# Mutating an antibody Fv against a staphylococcal N-acetyltransferase domain

The target is an N-acetyltransferase domain-containing protein from Staphylococcus.

Target sequence: MFEIVKNKDMLSECFYIRREVFVKEQGVPLENELDSFEEESIHIIGYDKNHVPFACARFRPYNNAAKVERVAILKPYRKDGYGKTMMHAIERFAKDKGYNQLVLNAQVQAQGFYEKLGYIQTGPVFIEENIDHIKMYKNI

Starting Fv, numbered sequentially along each chain: VH: QVQLQQSGGGLVQPGGSMKIFCAASGFNFKGLQIDWVRQSPEKGLEWVAEISAATAGGETYYAESVKGRFTITRDDSKSRMSLQMNSLRAEDTGIYYCSGATIYDAYWGQGTTVTVSS VL: DIQLTQTPLSLPVSLGDQASISCRSSQSISEDYGPFPPHWYLQKPGQSPKLLIYKVSERASGVPDRFSGSGSGTDFTLKISSVEAEDLGVYFCSQGVIFLTFGGGTKLEIK

Modelled complex:
Amino acid sequence: MFEIVKNKDMLSECFYIRREVFVKEQGVPLENELDSFEEESIHIIGYDKNHVPFACARFRPYNNAAKVERVAILKPYRKDGYGKTMMHAIERFAKDKGYNQLVLNAQVQAQGFYEKLGYIQTGPVFIEENIDHIKMYKNI
Amino acid sequence: QVQLQQSGGGLVQPGGSMKIFCAASGFNFKGLQIDWVRQSPEKGLEWVAEISAATAGGETYYAESVKGRFTITRDDSKSRMSLQMNSLRAEDTGIYYCSGATIYDAYWGQGTTVTVSS
Amino acid sequence: DIQLTQTPLSLPVSLGDQASISCRSSQSISEDYGPFPPHWYLQKPGQSPKLLIYKVSERASGVPDRFSGSGSGTDFTLKISSVEAEDLGVYFCSQGVIFLTFGGGTKLEIK
Repeated sequence: MFEIVKNKDMLSECFYIRREVFVKEQGVPLENELDSFEEESIHIIGYDKNHVPFACARFRPYNNAAKVERVAILKPYRKDGYGKTMMHAIERFAKDKGYNQLVLNAQVQAQGFYEKLGYIQTGPVFIEENIDHIKMYKNI
Repeated sequence: QVQLQQSGGGLVQPGGSMKIFCAASGFNFKGLQIDWVRQSPEKGLEWVAEISAATAGGETYYAESVKGRFTITRDDSKSRMSLQMNSLRAEDTGIYYCSGATIYDAYWGQGTTVTVSS
Repeated sequence: DIQLTQTPLSLPVSLGDQASISCRSSQSISEDYGPFPPHWYLQKPGQSPKLLIYKVSERASGVPDRFSGSGSGTDFTLKISSVEAEDLGVYFCSQGVIFLTFGGGTKLEIK
């Protein structure tokens, strides 16, 4: 079940997931993980059936779209369709907030996942935090 | 209430091996990140090793001073973790604490003394 | 790794004095966005560290209101408004944003 973050405790759960995935697993430098967009972003948290936080993302205004960032799922949960369910929830939340388009910078190894969800590549591969990325969008 | 109970420890000669244990009660152990921290007069509190929550994948991380010699493991069915210490050196002497953390709290065991001496 | 520098190393006081202990981090730590901003511990002789302040400023259960924590960025402070005998011991700051690190400790002792 995916929810909009409503308080500091839920936000701390998002940061925990991001630390485990981006900093510890992927090696993103800590100084680059938190940024000035945290306050303007709508944060999303996912809980399993035992109310364990396992997935998070955020989205923020970006030109005329919502930019989806920090999409993370803890390693044991990376099967069974949770990623698809989370992206659908984000799309619904963004649409409820008045957005008609989502944009994201996908890690290249995840491009196929987003394509199956209807996202379309726009532009070339680029490097961020020593990881190859590609910009993608979806009209919602 | 989370409680961490430690066992093992004692005297060992340089080059020897030892295994120390930490058992948790009063908490969902699978959601607990566990760290070993040692204390000596020379270095104070020094992080040794971490094993992430089972819900985060149970990944292990080690301080540079112990990499290749120490192995941290967790047994979630027994709510227990252990630290296997091989090729022990005099500088590994100290009081070893297990420390359990959630997003909201931190807990410490009572400490286990490890003495590496001839 | 984030290094923590604690000052002073020794803090002699009289009972009833105010005490202030500083912890400085090598990198900025946001208390607003993470689960692991600096904590403060008290370690009495022969005991394990006990949590005193978590998340920079929140008192742990059972901690008297004479203890307060504050700070942001790289500078964090623990204050004791009126030192009591039971407050004596070694105080440590810690952080766990990536991996646990600790300050060098501050011994609070009677002059």

All structures and binding outcomes here are computed predictions, and none comes from an experiment.

## Light-chain S to T at position 30 and P to K at position 35

Both mutations lie in CDR-L1, where S30 grazes target L34 and P35 rests against target F15 and Y16. Predicted binding is reduced, so the starting design remains the current lead.

T30 makes no lasting contact, and K35 just reaches target R19, which loses its hydrogen bonds to heavy-chain Q33 and the light-chain G96 backbone. A positive charge beside that arginine probably unsettles it, though the threonine may contribute.

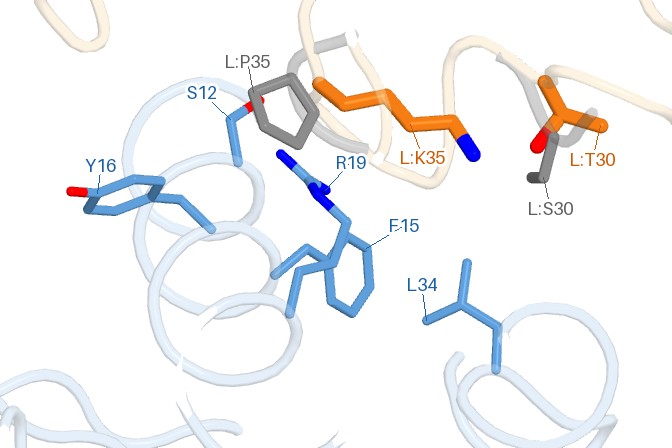
Light-chain T30 and K35 near target F15, Y16, R19 and L34, with old side chains gray, new ones orange and target residues blue. Only one of the repeated predictions is pictured each time, with dashes for its possible hydrogen bonds; the description keeps to bonds found in a majority of the models.

## Light-chain I to P at position 98 and F to P at position 99

In CDR-L3, I98 lies against target V23 and L30, while F99 brushes target K24. With prolines at both positions, predicted binding is greatly reduced.

The Fv sits differently. P98 meets target R19, V23 and K24 but not L30, P99 is disengaged, and light-chain F36 leaves target Y16. Consecutive prolines restrict the backbone and likely reshape the loop.

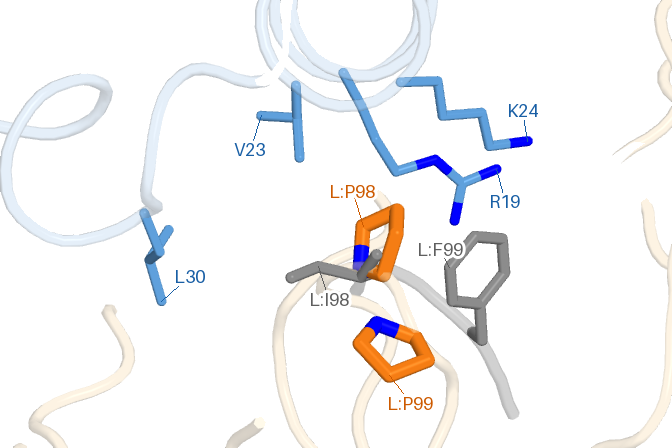
Light-chain P98 and P99 with target R19, V23, K24 and L30.

## Light-chain F to E at position 36 and V to Q at position 97

This mutant makes two hydrophobic positions polar: F36 in CDR-L1, which leans on target Y16 and R19, and V97 in CDR-L3, which touches target L30. Predicted binding is reduced.

E36 forms a salt bridge with target R19, while Q97 only skims R19 and L30. The Fv moves, and R19 again loses its hydrogen bonds to heavy-chain Q33 and light-chain G96. The new charge pair apparently cannot repay the lost bonds and packing.

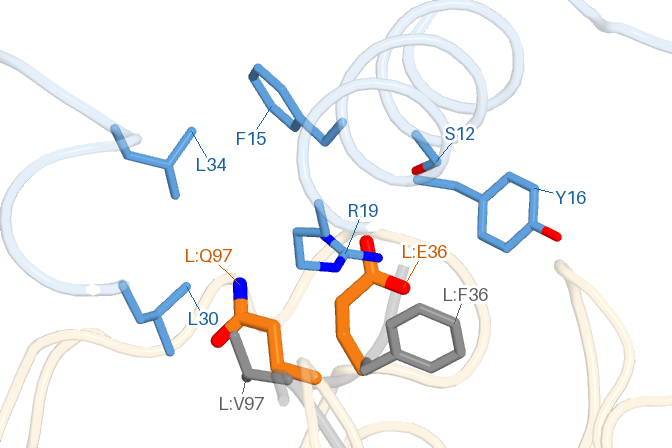
Light-chain E36 and Q97 with target F15, Y16, R19 and L30.

## Heavy-chain I to T at position 103 and light-chain Y to N at position 33

I103 in CDR-H3 sits against target E13 and Y16. Y33 in CDR-L1 contacts target L11 and L34 and hydrogen-bonds to target E39. The result is a large reduction in predicted binding.

T103 disengages, N33 only grazes target F15 and L34, and heavy-chain Y104 loses its hydrogen bond to target E13. Both replacements are smaller and more polar, so lost hydrophobic packing at either site is a plausible cause.

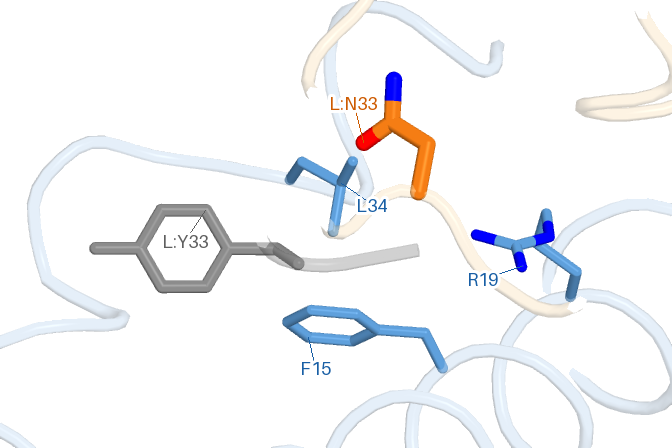
Light-chain Y to N at position 33 with target F15, R19 and L34, the old binder superposed on the new pose.

## Heavy-chain E to H at position 50 and light-chain Y to R at position 33

E50 in CDR-H2 forms a salt bridge with target K24 but also lies near the like-charged target E20. Light-chain Y33 contacts target L11, L34 and E39. Predicted binding is sharply reduced.

The mutant cannot be placed reliably, so its contacts are unknown. Histidine would give up the charge pairing with K24, and arginine would bring charge to a largely hydrophobic patch. Either could be responsible.

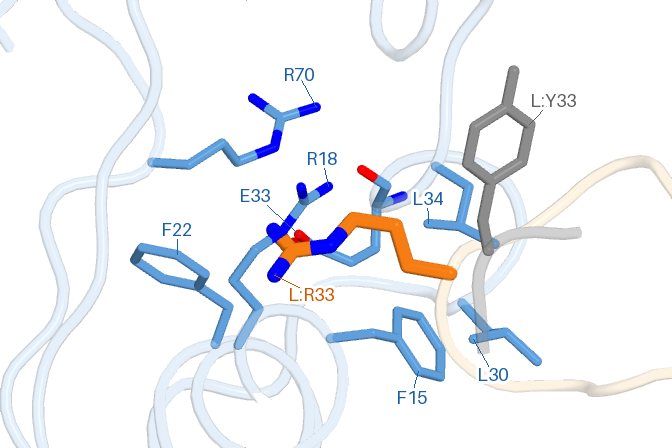
Light-chain Y to R at position 33, overlaid on the earlier pose, with target F15, R18, F22, L30 and L34.

## Heavy-chain G to Y at position 57

G57 in CDR-H2 makes only glancing contact with target P76. Tyrosine here greatly reduces predicted binding by itself.

No dependable binding mode emerges. There may be no room for a ring, or the loop may need a backbone conformation that glycine adopts most easily.

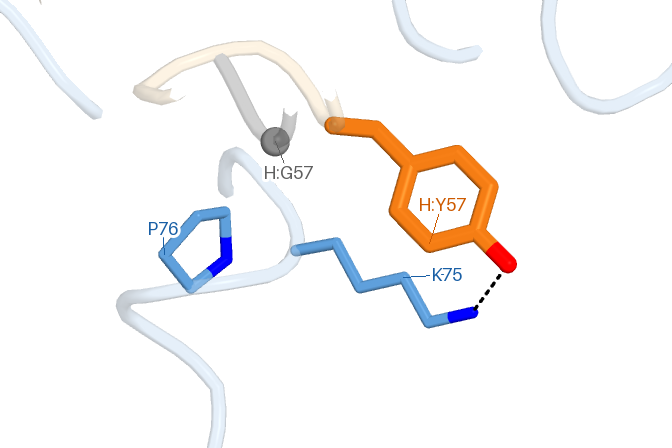
Heavy-chain G to Y at position 57 with target K75 and P76.

## Heavy-chain A to K at position 56 and light-chain I to W at position 98

Both side chains grow. A56 in CDR-H2 tucks against target E20 and L74, and I98 in CDR-L3 against target V23 and L30. Predicted binding is strongly reduced.

The complex is too uncertain for its contacts to be read. Crowding is a reasonable guess, but it cannot be assigned to one site.

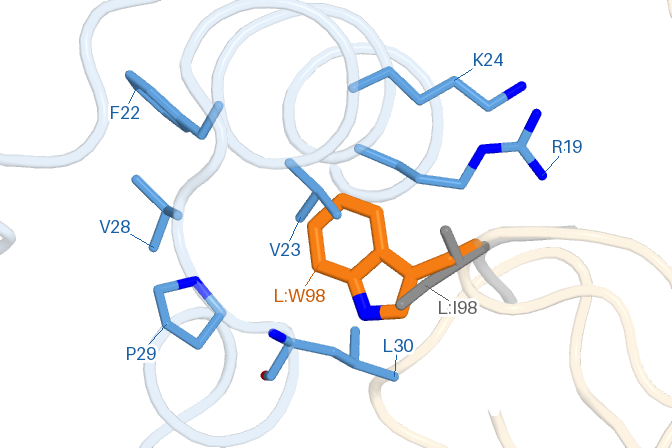
Light-chain I to W at position 98, overlaid on the earlier pose, with target R19, F22, V23, K24 and L30.

## Heavy-chain E to I at position 59 and Y to L at position 104

E59 in CDR-H2 forms a salt bridge with target K75. Y104 in CDR-H3 rests on target D9 and hydrogen-bonds to target E13. This pair reduces predicted binding.

I59 finds no stable partner, and L104 keeps only the D9 contact. Heavy-chain Q33 also loses target R19, and heavy-chain A56 loses target E20. Aliphatic side chains cannot replace the salt bridge or the hydroxyl's hydrogen bond, which probably explains the cost.

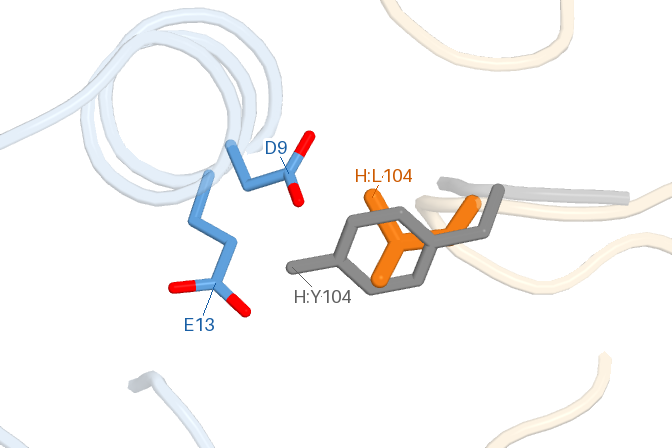
Heavy-chain Y to L at position 104 with target D9 and E13.

## Heavy-chain A to W at position 54 and G to Y at position 57

These small CDR-H2 residues both lightly touch target P76. With aromatic rings in their place, predicted binding is greatly reduced.

The Fv again has no reliable placement. Since Y57 does this alone, the mutant says little about W54, except that it provides no rescue.

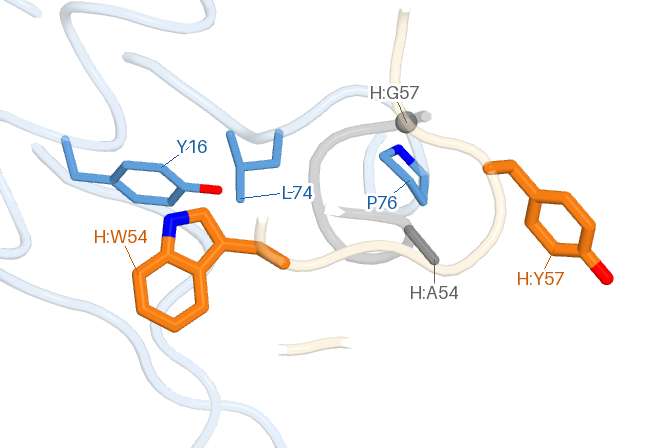
Heavy-chain W54 and Y57, overlaid on the earlier pose, with target Y16, L74 and P76.

## Light-chain D to L at position 32 and P to A at position 35

In CDR-L1, D32 forms a salt bridge with target K8, and P35 lies against target F15 and Y16. Predicted binding is improved, and this mutant becomes the current lead.

L32 now covers target F15, while A35 makes no persistent contact. Light-chain Y33 gains contacts with target R19 and L30, and heavy-chain E50 no longer sits close to target E20. The leucine may suit this hydrophobic patch better than a charge, and removing the proline may let the loop settle. Their contributions cannot be separated.

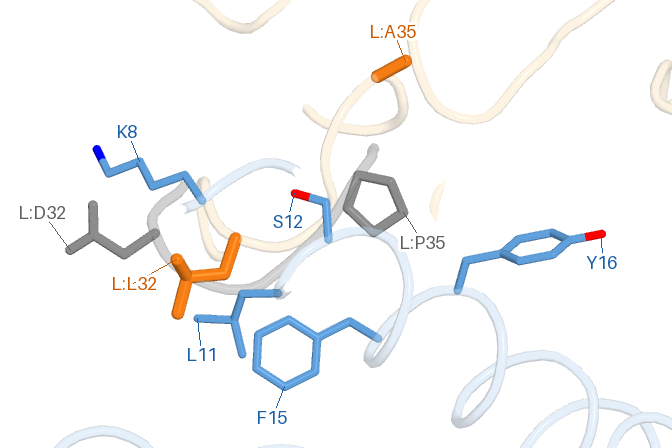
Light-chain L32 and A35 with target K8, L11, S12, F15 and Y16.

## Heavy-chain Y to V at position 104 and light-chain L to V at position 32

In the current lead, Y104 lies along target D9 and E13, hydrogen-bonding to the latter, and L32 contacts target F15. Shortening both to valine reduces predicted binding.

V32 still reaches target F15 and adds target L34, whereas V104 loses its hold. That points toward the missing tyrosine, consistent with the earlier leucine mutant, although neither tests position 104 alone.

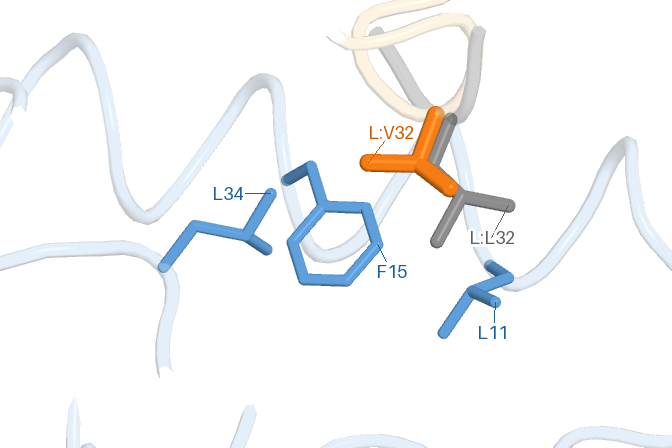
Light-chain L to V at position 32 with target L11, F15 and L34.

## Heavy-chain A to I at position 106

A106 lies in CDR-H3 and has no consistent contact with the target. Isoleucine improves predicted binding and is carried forward into the current lead.

I106 does not engage the target either. Contacts present in the previous lead even disappear, between heavy-chain I103 and target S12 and between light-chain Y33 and target F15. The contacts do not explain this gain, though an indirect effect on the loop is possible.

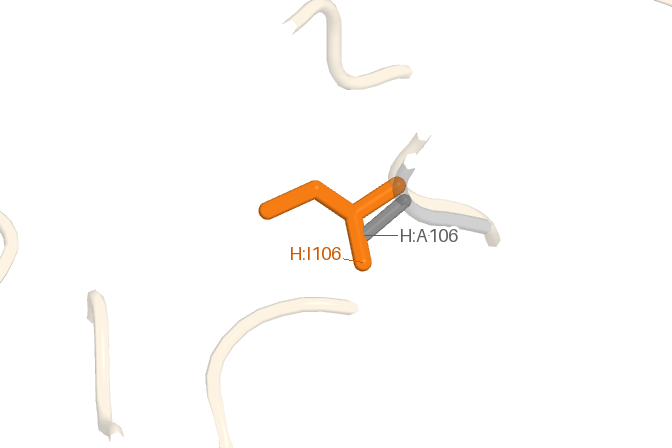
Heavy-chain A to I at position 106, with no target residue near enough to draw.

## Heavy-chain T to D at position 55 and light-chain F to W at position 99

T55 in CDR-H2 sits against target V52, and F99 in CDR-L3 skims target K24. Predicted binding is reduced.

D55 keeps the V52 contact and W99 meets K24 more fully, so no lost contact accounts for the result. A carboxylate may be costly to desolvate beside valine, or the larger ring may strain its loop.

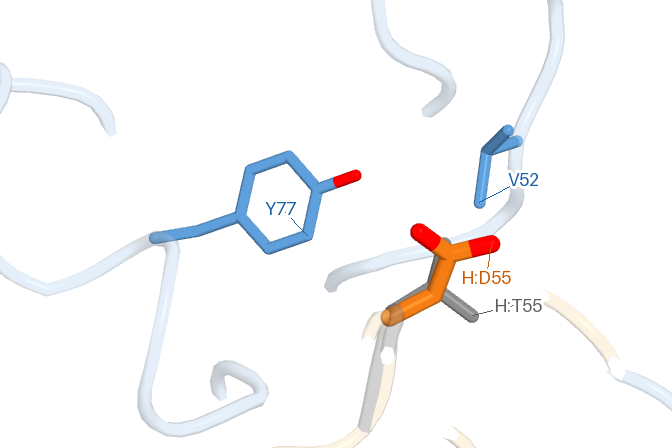
Heavy-chain T to D at position 55 with target V52 and Y77.

## Heavy-chain S to D at position 52 and G to D at position 57

Within CDR-H2, S52 just reaches target E20, and G57 target P76. The two aspartates bring a large reduction in predicted binding.

D52 forms a salt bridge with target K24 but lies near the negative E20, and D57 only brushes target K75 and P76. Heavy-chain Q33 loses the hydrogen bond it makes to K24 in the current lead, heavy-chain A56 leaves target L74, and heavy-chain E59 parts from K75. Charge repulsion and loss of the glycine are both plausible causes.

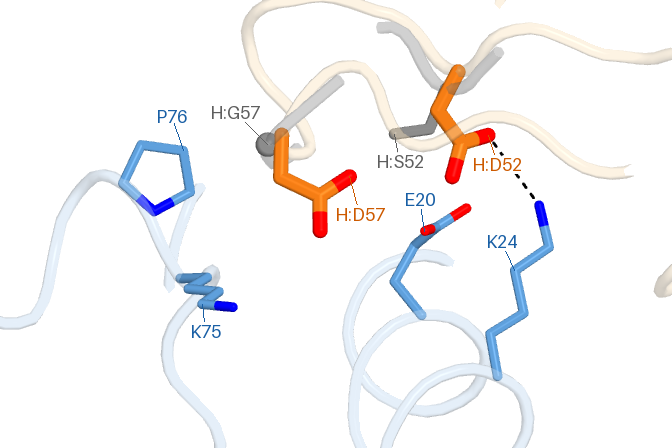
Heavy-chain D52 and D57 with target E20, K24, K75 and P76.

## Heavy-chain G to E at position 31 and light-chain P to S at position 37

Neither G31 in CDR-H1 nor P37 in CDR-L1 maintains contact with the target. Predicted binding is improved, and both mutations join the current lead.

E31 reaches target V52, while S37 stays off the interface. Heavy-chain Q33 switches from target K24 back to R19, heavy-chain I103 regains target S12, and light-chain Y33 regains target F15, although light-chain I98 loses contact with R19. The gain could reflect the glutamate's reach, a more relaxed CDR-L1, or both.

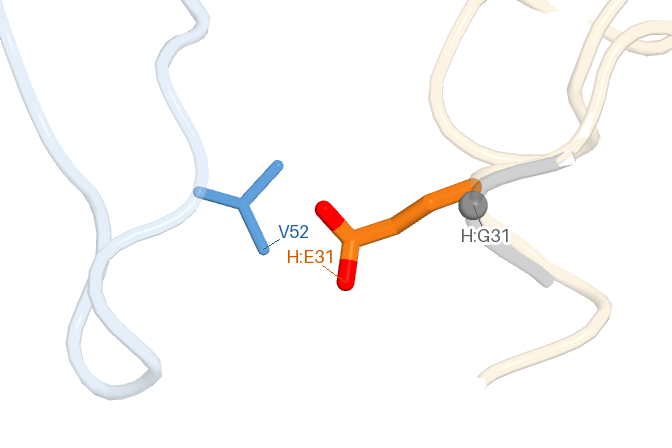
Heavy-chain G to E at position 31 with target V52.

## Heavy-chain A to M at position 56 and light-chain V to Q at position 97

A56 fits against target E20. V97 touches target L30 and makes a backbone hydrogen bond with target R19. For this mutant, predicted binding is greatly reduced.

The Fv is displaced, and neither new residue holds a contact. Heavy-chain Q33 loses target R19, heavy-chain I103 loses target E13, and light-chain L32 loses target K8. A longer residue at 56 and glutamine at 97 each accompany an earlier reduction, suggesting that compact nonpolar side chains fit these sites better.

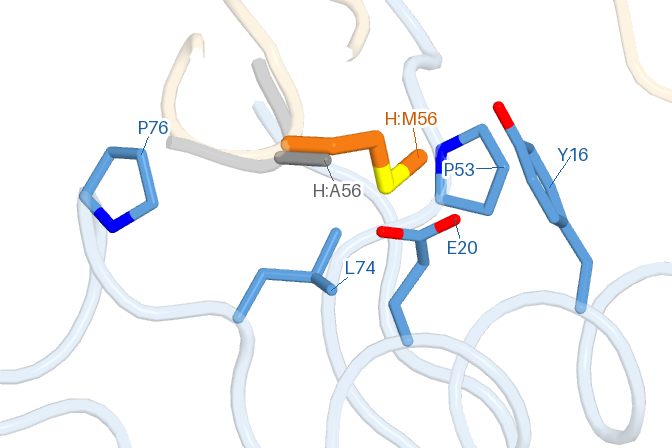
Heavy-chain A to M at position 56 with target Y16, E20, P53, L74 and P76.

## Light-chain G to L at position 96 and I to V at position 98

In CDR-L3, the G96 backbone hydrogen-bonds to target R19, and I98 contacts target V23 and L30. Predicted binding is essentially unchanged, and the current lead is retained.

L96 keeps the hydrogen bond and V98 the same hydrophobic partners, though heavy-chain Y104 loses a bond to the target D9 backbone. The mutations are probably tolerated because the bond at 96 needs no particular side chain and valine resembles isoleucine.

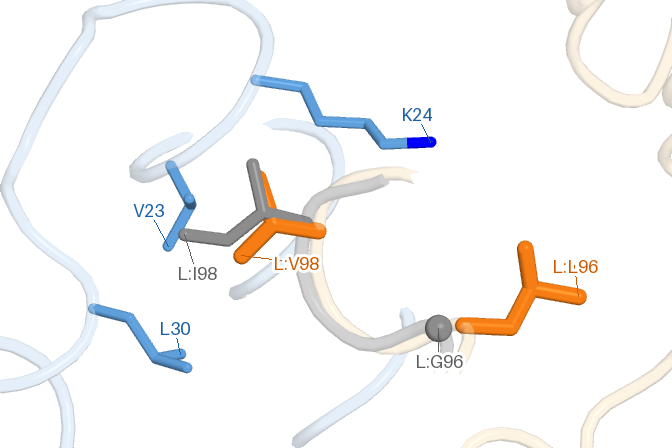
Light-chain L96 and V98 with target V23, K24 and L30.

## The final design and what this target wants

The best design carries light-chain D to L at position 32, P to A at position 35 and P to S at position 37, with heavy-chain G to E at position 31 and A to I at position 106. Its predicted binding is greatly improved over the start, and its interface is modelled with confidence.

Final sequence: VH: QVQLQQSGGGLVQPGGSMKIFCAASGFNFKELQIDWVRQSPEKGLEWVAEISAATAGGETYYAESVKGRFTITRDDSKSRMSLQMNSLRAEDTGIYYCSGATIYDIYWGQGTTVTVSS VL: DIQLTQTPLSLPVSLGDQASISCRSSQSISELYGAFSPHWYLQKPGQSPKLLIYKVSERASGVPDRFSGSGSGTDFTLKISSVEAEDLGVYFCSQGVIFLTFGGGTKLEIK

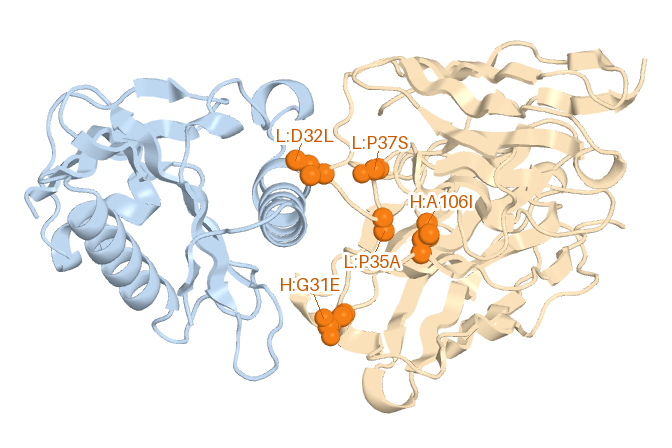
The final complex, with the target pale blue, the binder pale orange and side chains that differ from the start as orange spheres.

The predictions favor a binder that surrounds target R19, with hydrogen bonds from heavy-chain Q33 and the backbone of light-chain 96 and 97, and aromatic packing from light-chain Y33 and F36. Beside it, they favor hydrophobic side chains: light-chain L32 and Y33 over target L11, F15 and L34, and compact branched residues at light-chain 97 and 98 over target V23 and L30.

On the heavy chain, the preferred arrangement places I103 against target S12, E13 and Y16, with a hydrogen-bonding tyrosine at 104 for target D9 and E13. Heavy-chain E50 and E59 pair with target K24 and K75, framework Y61 adds packing against K24, and heavy-chain E31 and T55 meet target V52. Heavy-chain I106 improves predicted binding without a direct contact.

The predictions argue against replacing heavy-chain G57, enlarging heavy-chain A56 or adding acids to CDR-H2. They also disfavor consecutive prolines in CDR-L3, new charges beside target R19 and polar substitutes at the hydrophobic contacts. Only heavy-chain positions 57 and 106 are tested alone, so the other preferences are inferences from paired mutations and modelled contacts.